A glutamate sits in a short loop just past the end of a helix, flanked by a glycine and a lysine. It is the landmark of the site explored here, on a toxin-antitoxin cytotoxic translational repressor from the DPANN group. The binder is an antibody Fv. All structures are computed, and each verdict comes from a prediction about the interface rather than a measured affinity.

Target sequence: MRIFFTKTSEKQISKLNLRFQDKILKTLEKFEIGEKVDLKKLKGKSDEYRIRVGGYRVILSIKDKDFLVTDVGKRENIYLIFL

Starting antibody: VH: QVQLVQSGAEVKKPGSSVKVSCKASGYTFSSFAIHWVRQAPGQGLEWMGVIYIYILLDDYNQRFKGRVTITADESTSTAYMELSSLRSEDTAVYYCARAESGVNAFAYWGQGTLVTVSS VL: DIVMTQTPLSLSVTPGQPASISCRSSRSVYKMFGDDRLHWYLQKPGQSPQLLIYKATNRNIGVPDRFSGSGSGTDFTLKISRVEAEDVGVYYCSQSYRYPYTFGQGTKLEIK

Predicted starting complex, target first:
Amino acid sequence: MRIFFTKTSEKQISKLNLRFQDKILKTLEKFEIGEKVDLKKLKGKSDEYRIRVGGYRVILSIKDKDFLVTDVGKRENIYLIFL
Amino acid sequence: QVQLVQSGAEVKKPGSSVKVSCKASGYTFSSFAIHWVRQAPGQGLEWMGVIYIYILLDDYNQRFKGRVTITADESTSTAYMELSSLRSEDTAVYYCARAESGVNAFAYWGQGTLVTVSS
Amino acid sequence: DIVMTQTPLSLSVTPGQPASISCRSSRSVYKMFGDDRLHWYLQKPGQSPQLLIYKATNRNIGVPDRFSGSGSGTDFTLKISRVEAEDVGVYYCSQSYRYPYTFGQGTKLEIK
């Protein structure tokens, strides 16, 4: 599996405290290699997923077996496609 | 202790199929991907594909052109690799392998299964 | 596909002497936010491969400290400071940067 980042998600990650930045990136590395993470498919008809990393959420979309990280933020700051 | 135990050697005719099993123990089976790698006699290692078990996603080396199918049965903690339309050049030792936690490198290997394809 | 090229393909070494194996990738195997996705395996005669070095420089558990890895990007080296009889086998570098994962051709190490 390959994981890509939008410019938005790169900025969001780069603004985090380095400890949380590292925790999120290590969790994404586990996901990339197929190791189990706290993954949930978001409700609706989108090909969107959420990975939980402590108090943070990582939003991904799937395309052709690749994953695009679109948003990273605290639970209360992830509004849209909520469910 | 993590262990991957494979099914026994097989002798097959060209055009047939083979299904090799890989039984995992010593860890939570669904929490890790299983990869398949083969080695023709006297040759190097060739990656065949992977199954991500907990999300039921598979991916393959295009060199096999859809002849390979990798599956998993969580109830028996067993992964399978099936290679169809066998050719003599498919004669090889077939390995299953698992990565180390958080590392994209194969720390655990099965003992290997020799598949011989001969007419 | 990323081509992994090892040199030399064969080594004959006097016990106690050093050995060095080179691995070159046809493109960078450095992952953004991460490490080089380059690994070294040893396959002893009649055995399955075993992981020696992961992410270019990290020894796997139980691997003696006479083994070391170095390099970055496209050029990597495995060194054995003092070769022992148990080190006989075929050494493979491998990339896990993208599918398909690929291996070098192997370097056969023998004792003189």
């Amino acid at each position: 599996m390959r994981i890509f980042f939008t410019k938005t998600s790169e900025k969001q990650i780069s603004k985090l405290n380095l400890r949380f930045q590292d925790k999120i990136l290590k969790t994404l590395e586990k996901f990339e290699i197929g190791e189990k993470v706290d993954l949930k498919k978001l409700k609706g008809k989108s090909d969107e997923y959420r990975i939980r990393v402590g108090g943070y959420r990582v939003i991904l979309s799937i395309k052709d077996k690749d994953f695009l990280v679109t948003d990273v933020g605290k639970r209360e700051n992830i509004y849209l496609i909520f469910l | 202790q993590v262990q991957l135990v494979q099914s026994g050697a097989e002798v097959k005719k060209p055009g047939s199929s083979v299904k090799v099993s890989c039984k995992a123990s010593g860890y939570t089976f669904s929490s890790f991907a299983i990869h398949w790698v083969r080695q023709a006699p006297g040759q190097g290692l060739e990656w065949m594909g992977v199954i991500y078990i907990y999300i039921l996603l598979d991916d393959y080396n295009q060199r096999f052109k859809g002849r390979v199918t990798i599956t998993a049965d969580e109830s028996t903690s067993t992964a399978y690799m099936e290679l169809s339309s066998l050719r003599s050049e498919d004669t090889a030792v077939y390995y299953c392998a698992r990565a180390e936690s958080g590392v994209n490198a194969f720390a655990y290997w099965g003992q290997g299964t020799l598949v011989t394809v001969s007419s | 596909d990323i081509v992994m090229t090892q040199t030399p393909l064969s080594l004959s070494v006097t016990p106690g002497q050093p050995a060095s194996i080179s691995c070159r990738s046809s493109r960078s195997v450095y992952k953004m936010f991460g490490d080089d996705r380059l690994h070294w395996y040893l396959q002893k005669p009649g055995q399955s491969p075993q992981l020696l070095i992961y992410k270019a420089t990290n020894r796997n558990i139980g691997v003696p400290d006479r083994f070391s890895g170095s390099g970055s990007g496209t050029d990597f080296t495995l060194k054995i400071s003092r070769v022992e009889a148990e080190d006989v086998g075929v050494y493979y570098c491998s990339q896990s940067y993208r599918y398909p994962y690929t291996f070098g051709q192997g370097t056969k190490l023998e004792i003189k």

Numbering runs sequentially along each chain, and antibody residues are marked heavy or light. The landmark is target E35. At the start, the heavy chain covers its loop and reaches target M1 and K65, while the light chain faces the helix bearing target E29 and E32. Each mutant is made from, and compared with, the best design so far, called the template.

## Heavy S101I

Does predicted binding rise after heavy S101I, in CDR-H3? No, it falls sharply. The serine hydrogen-bonds to target E35, whereas the isoleucine mutant cannot be placed on the target with any confidence. A small hydroxyl is a natural partner for a carboxylate. Isoleucine offers no such group and needs more room, so lost bonding, crowding or both may be responsible.

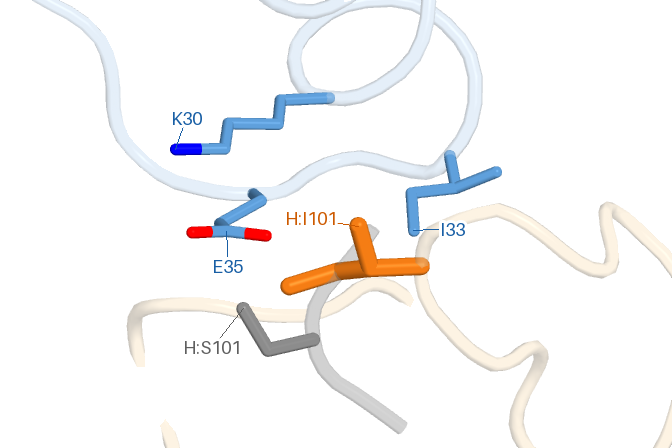
Heavy S101I near target K30, I33 and E35, with the old side chain gray, the new one orange and target residues blue. Only one of the repeated predictions is pictured each time, with dashes for its possible hydrogen bonds; the text goes by what most predictions agree on, which may be fewer bonds.

## Heavy N104V

Is the predicted effect of heavy N104V, also in CDR-H3, positive, negative or null? Essentially null. Asparagine rests against target I33, and valine touches both I33 and E29. Nearby, heavy A99 meets I33, and heavy Y52 and light K31 gain hydrogen bonds to the target backbone. However, heavy G102 loses its bond to target E35 and heavy Y54 leaves target L39. The gains and losses may cancel, and the template stays.

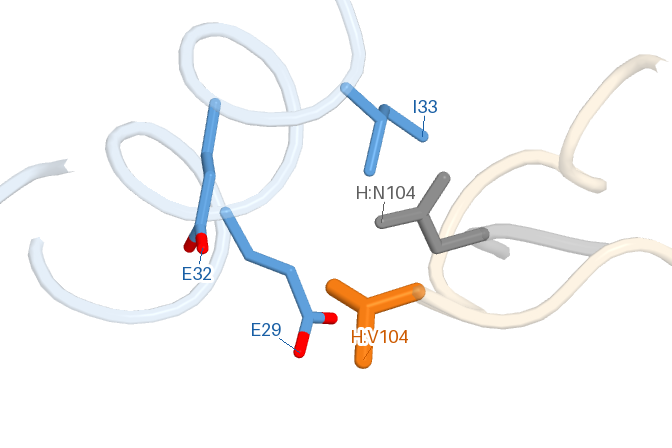
Heavy N104V beside target E29, E32 and I33.

## Heavy F32E

How does heavy F32E, in CDR-H1, look for predicted binding? Very poor. The phenylalanine ring lies against target E35, and with glutamate in its place the model finds no reliable way to seat the antibody. The likely trouble is a negative charge brought next to another, compounded by loss of the ring's broad packing surface.

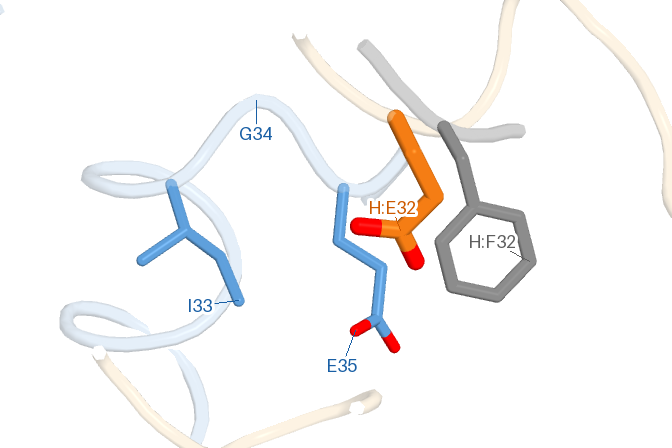
Heavy F32E beside target I33, G34 and E35.

## Heavy N104P

How is predicted binding affected by heavy N104P? Positively, and this mutant becomes the template. Proline only grazes target I33, where asparagine sat against it. Light R98 gains contact with target R2, while heavy I55 and L57 lose theirs with target M1 and K65, respectively.

These contacts do not explain the gain. Valine touches more of the target without helping, so proline may act by restricting the backbone and holding CDR-H3 in a suitable shape.

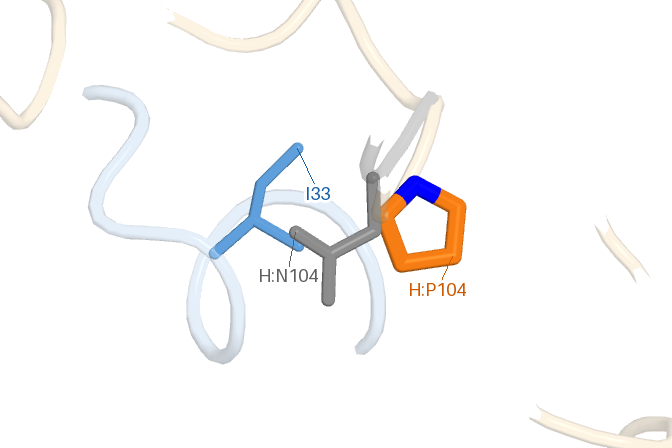
Heavy N104P beside target I33.

## Heavy Y52I

Does heavy Y52I, in CDR-H2, compromise predicted binding relative to the template? No, it is an improvement, and it is carried forward with heavy P104. Tyrosine packs against target M1 and G34 and hydrogen-bonds to the backbone of M1 and E32. Isoleucine keeps the packing and gives up both bonds. Those bonds appear dispensable, and a compact nonpolar side chain may fit better between the methionine and the glycine.

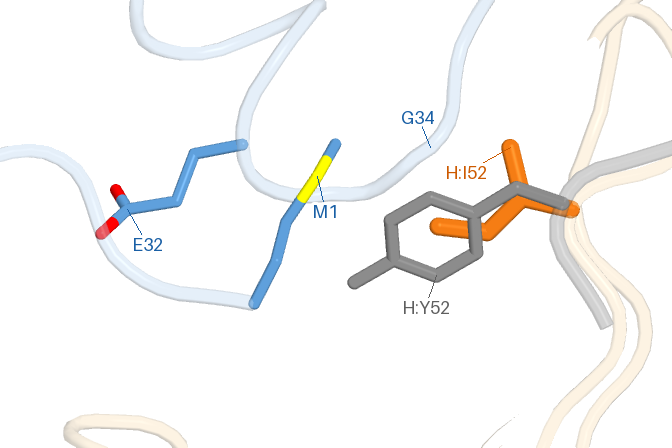
Heavy Y52I with target M1, E32 and G34.

## Heavy A99V

Does predicted binding rise after heavy A99V, in CDR-H3? No, it stays about level. Alanine just brushes target I33, and the larger valine settles against it. Heavy D58 also gains a salt bridge to target K65, and light R37 packs against target E29, while light R98 leaves target R2. Valine suits an isoleucine neighbour chemically, but the added contact brings no clear benefit, so alanine remains.

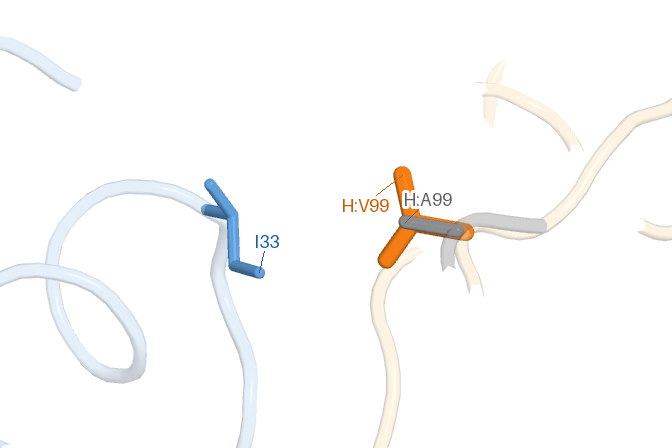
Heavy A99V beside target I33.

## Heavy L57D

Is the predicted effect of heavy L57D, in CDR-H2, positive, negative or null? Negative. In the current template the leucine again lies against target K65, which aspartate hardly reaches. An acid beside a lysine sounds attractive, but no salt bridge appears. Lysine has a long hydrocarbon stem that leucine can cover, and heavy D58 and D59 already supply negative charge, so a third aspartate may simply cost packing.

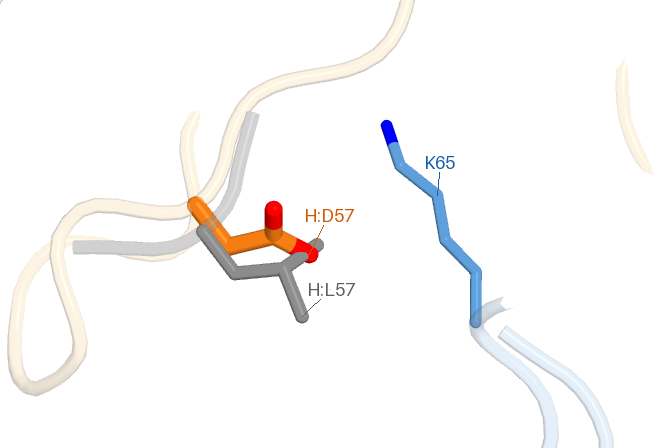
Heavy L57D beside target K65.

## Light Y97L

How does light Y97L, in CDR-L3, look for predicted binding? Unremarkable, with little change. Tyrosine makes only glancing contact with target R2, and leucine does no more with R2 and E32. The position seems too peripheral for the exchange to matter, and the template keeps its tyrosine.

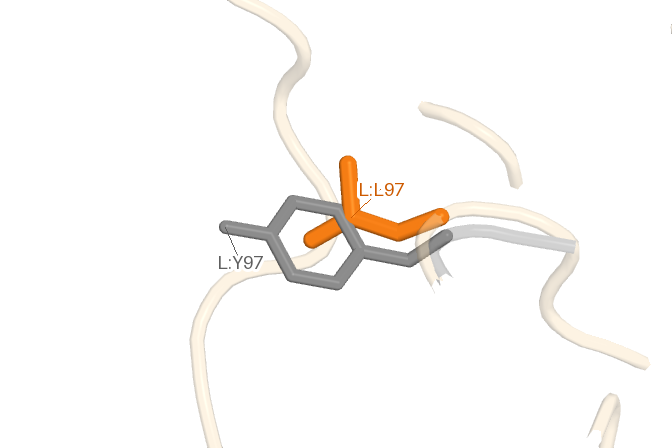
Light Y97L, with no target residue close enough to be drawn.

## Heavy I52S

How is predicted binding affected by heavy I52S? Negatively. Isoleucine touches both target M1 and G34. Serine stays against G34 and hydrogen-bonds to its backbone, but loses M1, which heavy I55 now contacts instead.

Tyrosine and serine both make backbone hydrogen bonds here, and both fare worse than isoleucine. This suggests that a well-sized nonpolar side chain is worth more than a polar bond at this position.

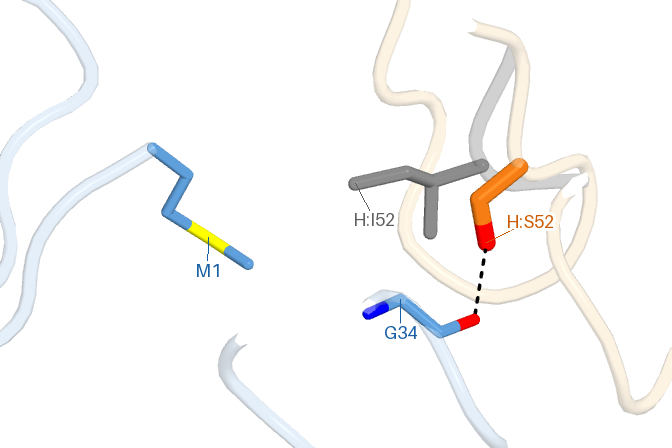
Heavy I52S with target M1 and G34.

## Heavy D59I

Does heavy D59I, in CDR-H2, compromise predicted binding? Yes, it does. Aspartate lies against target K65, whereas isoleucine finds no lasting contact with the target. Even without a salt bridge, the acid probably benefits from the lysine's positive charge. Together with heavy L57D, this suggests that the nonpolar and acidic roles around K65 belong to particular positions.

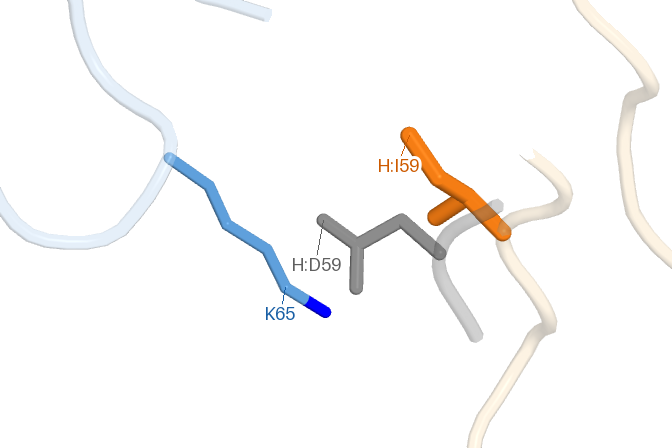
Heavy D59I near target K65.

## Heavy A33T

Does predicted binding rise after heavy A33T, in CDR-H1? No, it falls. Both side chains touch target G34, but contacts disappear elsewhere. Heavy Y54 leaves target E35, heavy D58 loses its backbone hydrogen bond to target K65, and light F33 leaves target E10. Glycine lets a partner approach very closely, so the branched threonine may wedge the surfaces apart enough to disturb distant contacts.

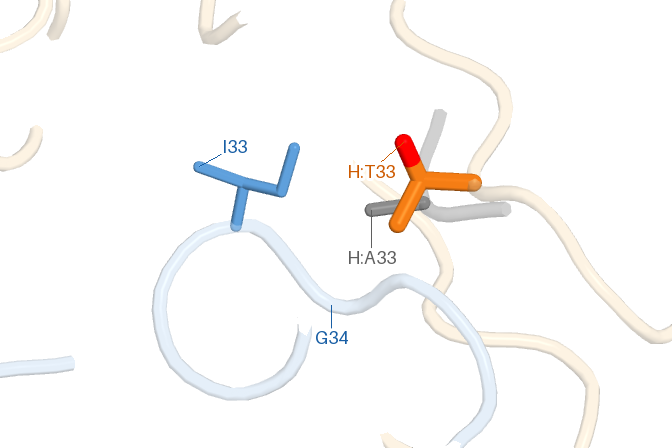
Heavy A33T beside target I33 and G34.

## Light K31S

Is the predicted effect of light K31S, in CDR-L1, positive, negative or null? Positive, and the mutation joins the template. Lysine forms a salt bridge with target E32, while serine has no persistent target contact. The surrounding loop changes partners: light F33 leaves target F5 and E10 and gains L28 and E29, and light M32 also leaves E10. Heavy Y54 regains target L39.

Removing the long lysine may let light F33 settle against the helix. The lost salt bridge may cost little because light R37 also pairs with E32.

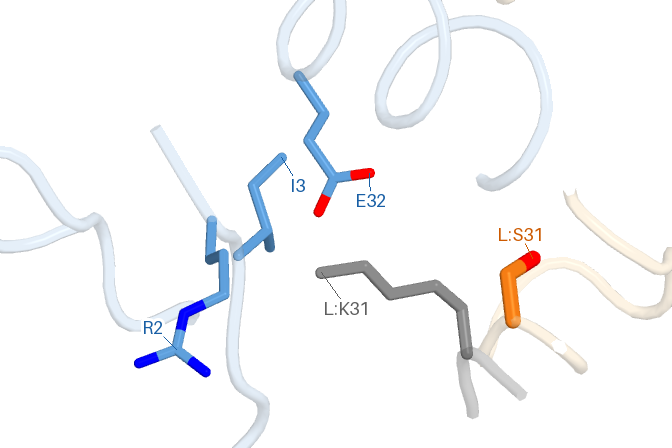
Light K31S near target R2, I3 and E32.

## Light Y97L with light S31

How does light Y97L look for predicted binding now that the template carries light S31? Much as before, with binding about unchanged. Neither tyrosine nor leucine holds a contact with the target. Light Y99 gains packing and a backbone hydrogen bond with target M1, but to no evident advantage, so the mutation is left out.

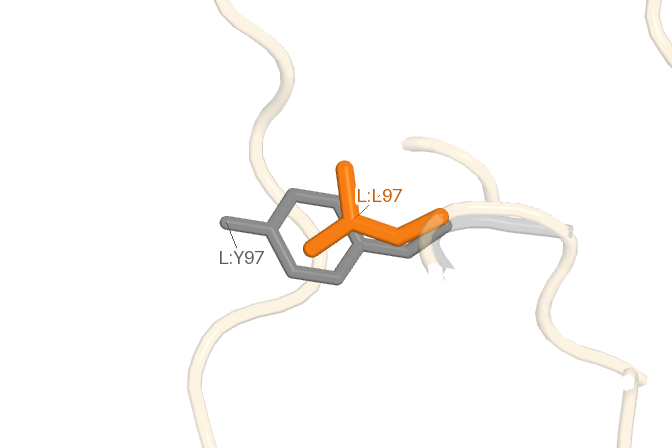
Light Y97L in the template carrying light S31, with no target residue near enough to be drawn.

## Heavy A99V with light S31

How is predicted binding affected by heavy A99V in this template? It isn't, really. Alanine now has no regular target contact, and valine again reaches target I33. The same result in two backgrounds suggests that there is room for a slightly larger side chain but little reward for filling it. Alanine stays.

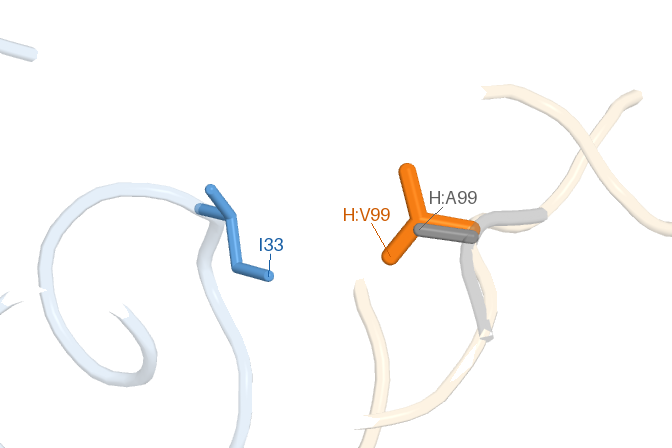
Heavy A99V beside target I33, in the template carrying light S31.

## Heavy Y54W

Does heavy Y54W, in CDR-H2, compromise predicted binding? No, it roughly matches the template, which is retained. Tyrosine lies against target E35, K36 and L39. Tryptophan keeps these, adds F31 and V37, and hydrogen-bonds to the backbone of G34. Light Y99 gains a backbone hydrogen bond to target M1, while heavy A33 loses contact with G34. Either ring seems to suit this surface, and the larger one's reach may be offset by looser packing next door.

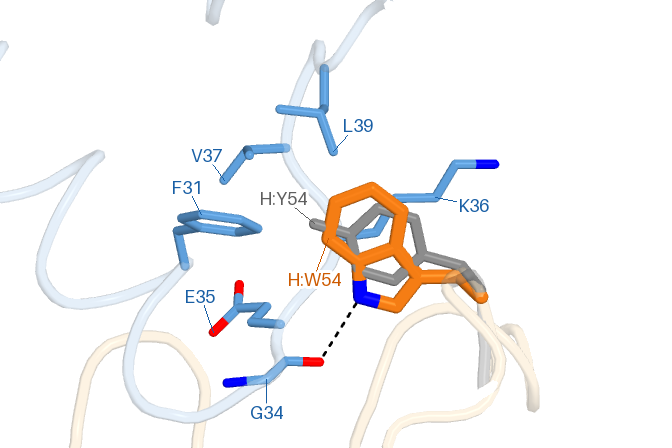
Heavy Y54W with target F31, G34, E35, K36, V37 and L39.

## Heavy E100D

Does predicted binding rise after heavy E100D, in CDR-H3? No, it stays essentially flat. Both acids only skim target I33 and E35. Shortening the side chain preserves its charge and alters little at the interface, which probably explains the tie. The glutamate is kept.

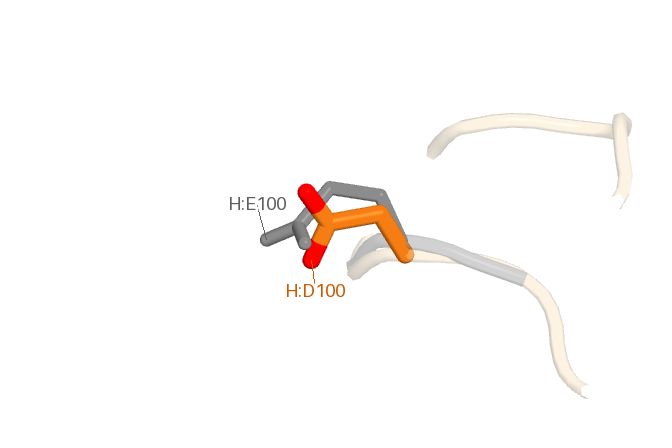
Heavy E100D, with no target residue close enough to be drawn.

## The resulting design

The best design carries heavy N104P, heavy Y52I and light K31S. Its predicted binding is far better than that of the starting antibody, and its interface is modelled with confidence.

Final antibody: VH: QVQLVQSGAEVKKPGSSVKVSCKASGYTFSSFAIHWVRQAPGQGLEWMGVIIIYILLDDYNQRFKGRVTITADESTSTAYMELSSLRSEDTAVYYCARAESGVPAFAYWGQGTLVTVSS VL: DIVMTQTPLSLSVTPGQPASISCRSSRSVYSMFGDDRLHWYLQKPGQSPQLLIYKATNRNIGVPDRFSGSGSGTDFTLKISRVEAEDVGVYYCSQSYRYPYTFGQGTKLEIK

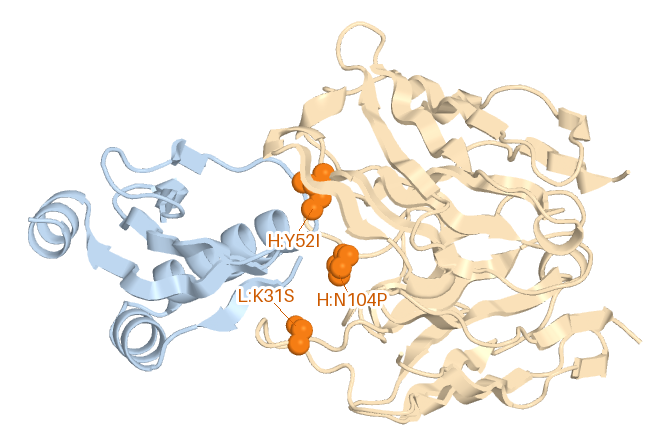
The whole final complex, with the target pale blue, the antibody pale orange and side chains that differ from the start as orange spheres.

## What this target wants

Around target E35, the predictions favor a small hydrogen-bonding side chain at heavy 101 and a ring at heavy 32, since the mutations there are the most damaging. Heavy G102 and S31 add backbone hydrogen bonds to target E35 and K36, and heavy 54 accepts tyrosine or tryptophan. Target G34 is best met by alanine at heavy 33 and by isoleucine at heavy 52, which also covers target M1. Proline is preferred at heavy 104, and target K65 is best served by leucine at heavy 57 and aspartate at heavy 59.

On the helix, the favored model puts light F33 against target L25, L28, E29 and E32. Light R37 forms salt bridges with E29 and E32, and light K55 with E29, although these three antibody positions are untested. At light 31, serine is favored over lysine.

The predictions argue against an acid at heavy 32 or 57, isoleucine at heavy 59 or 101, added bulk at heavy 33, and trading packing for a hydrogen bond at heavy 52. They also warn against choosing a mutation merely because it adds contacts: each one retained here gives up some direct contact with the target.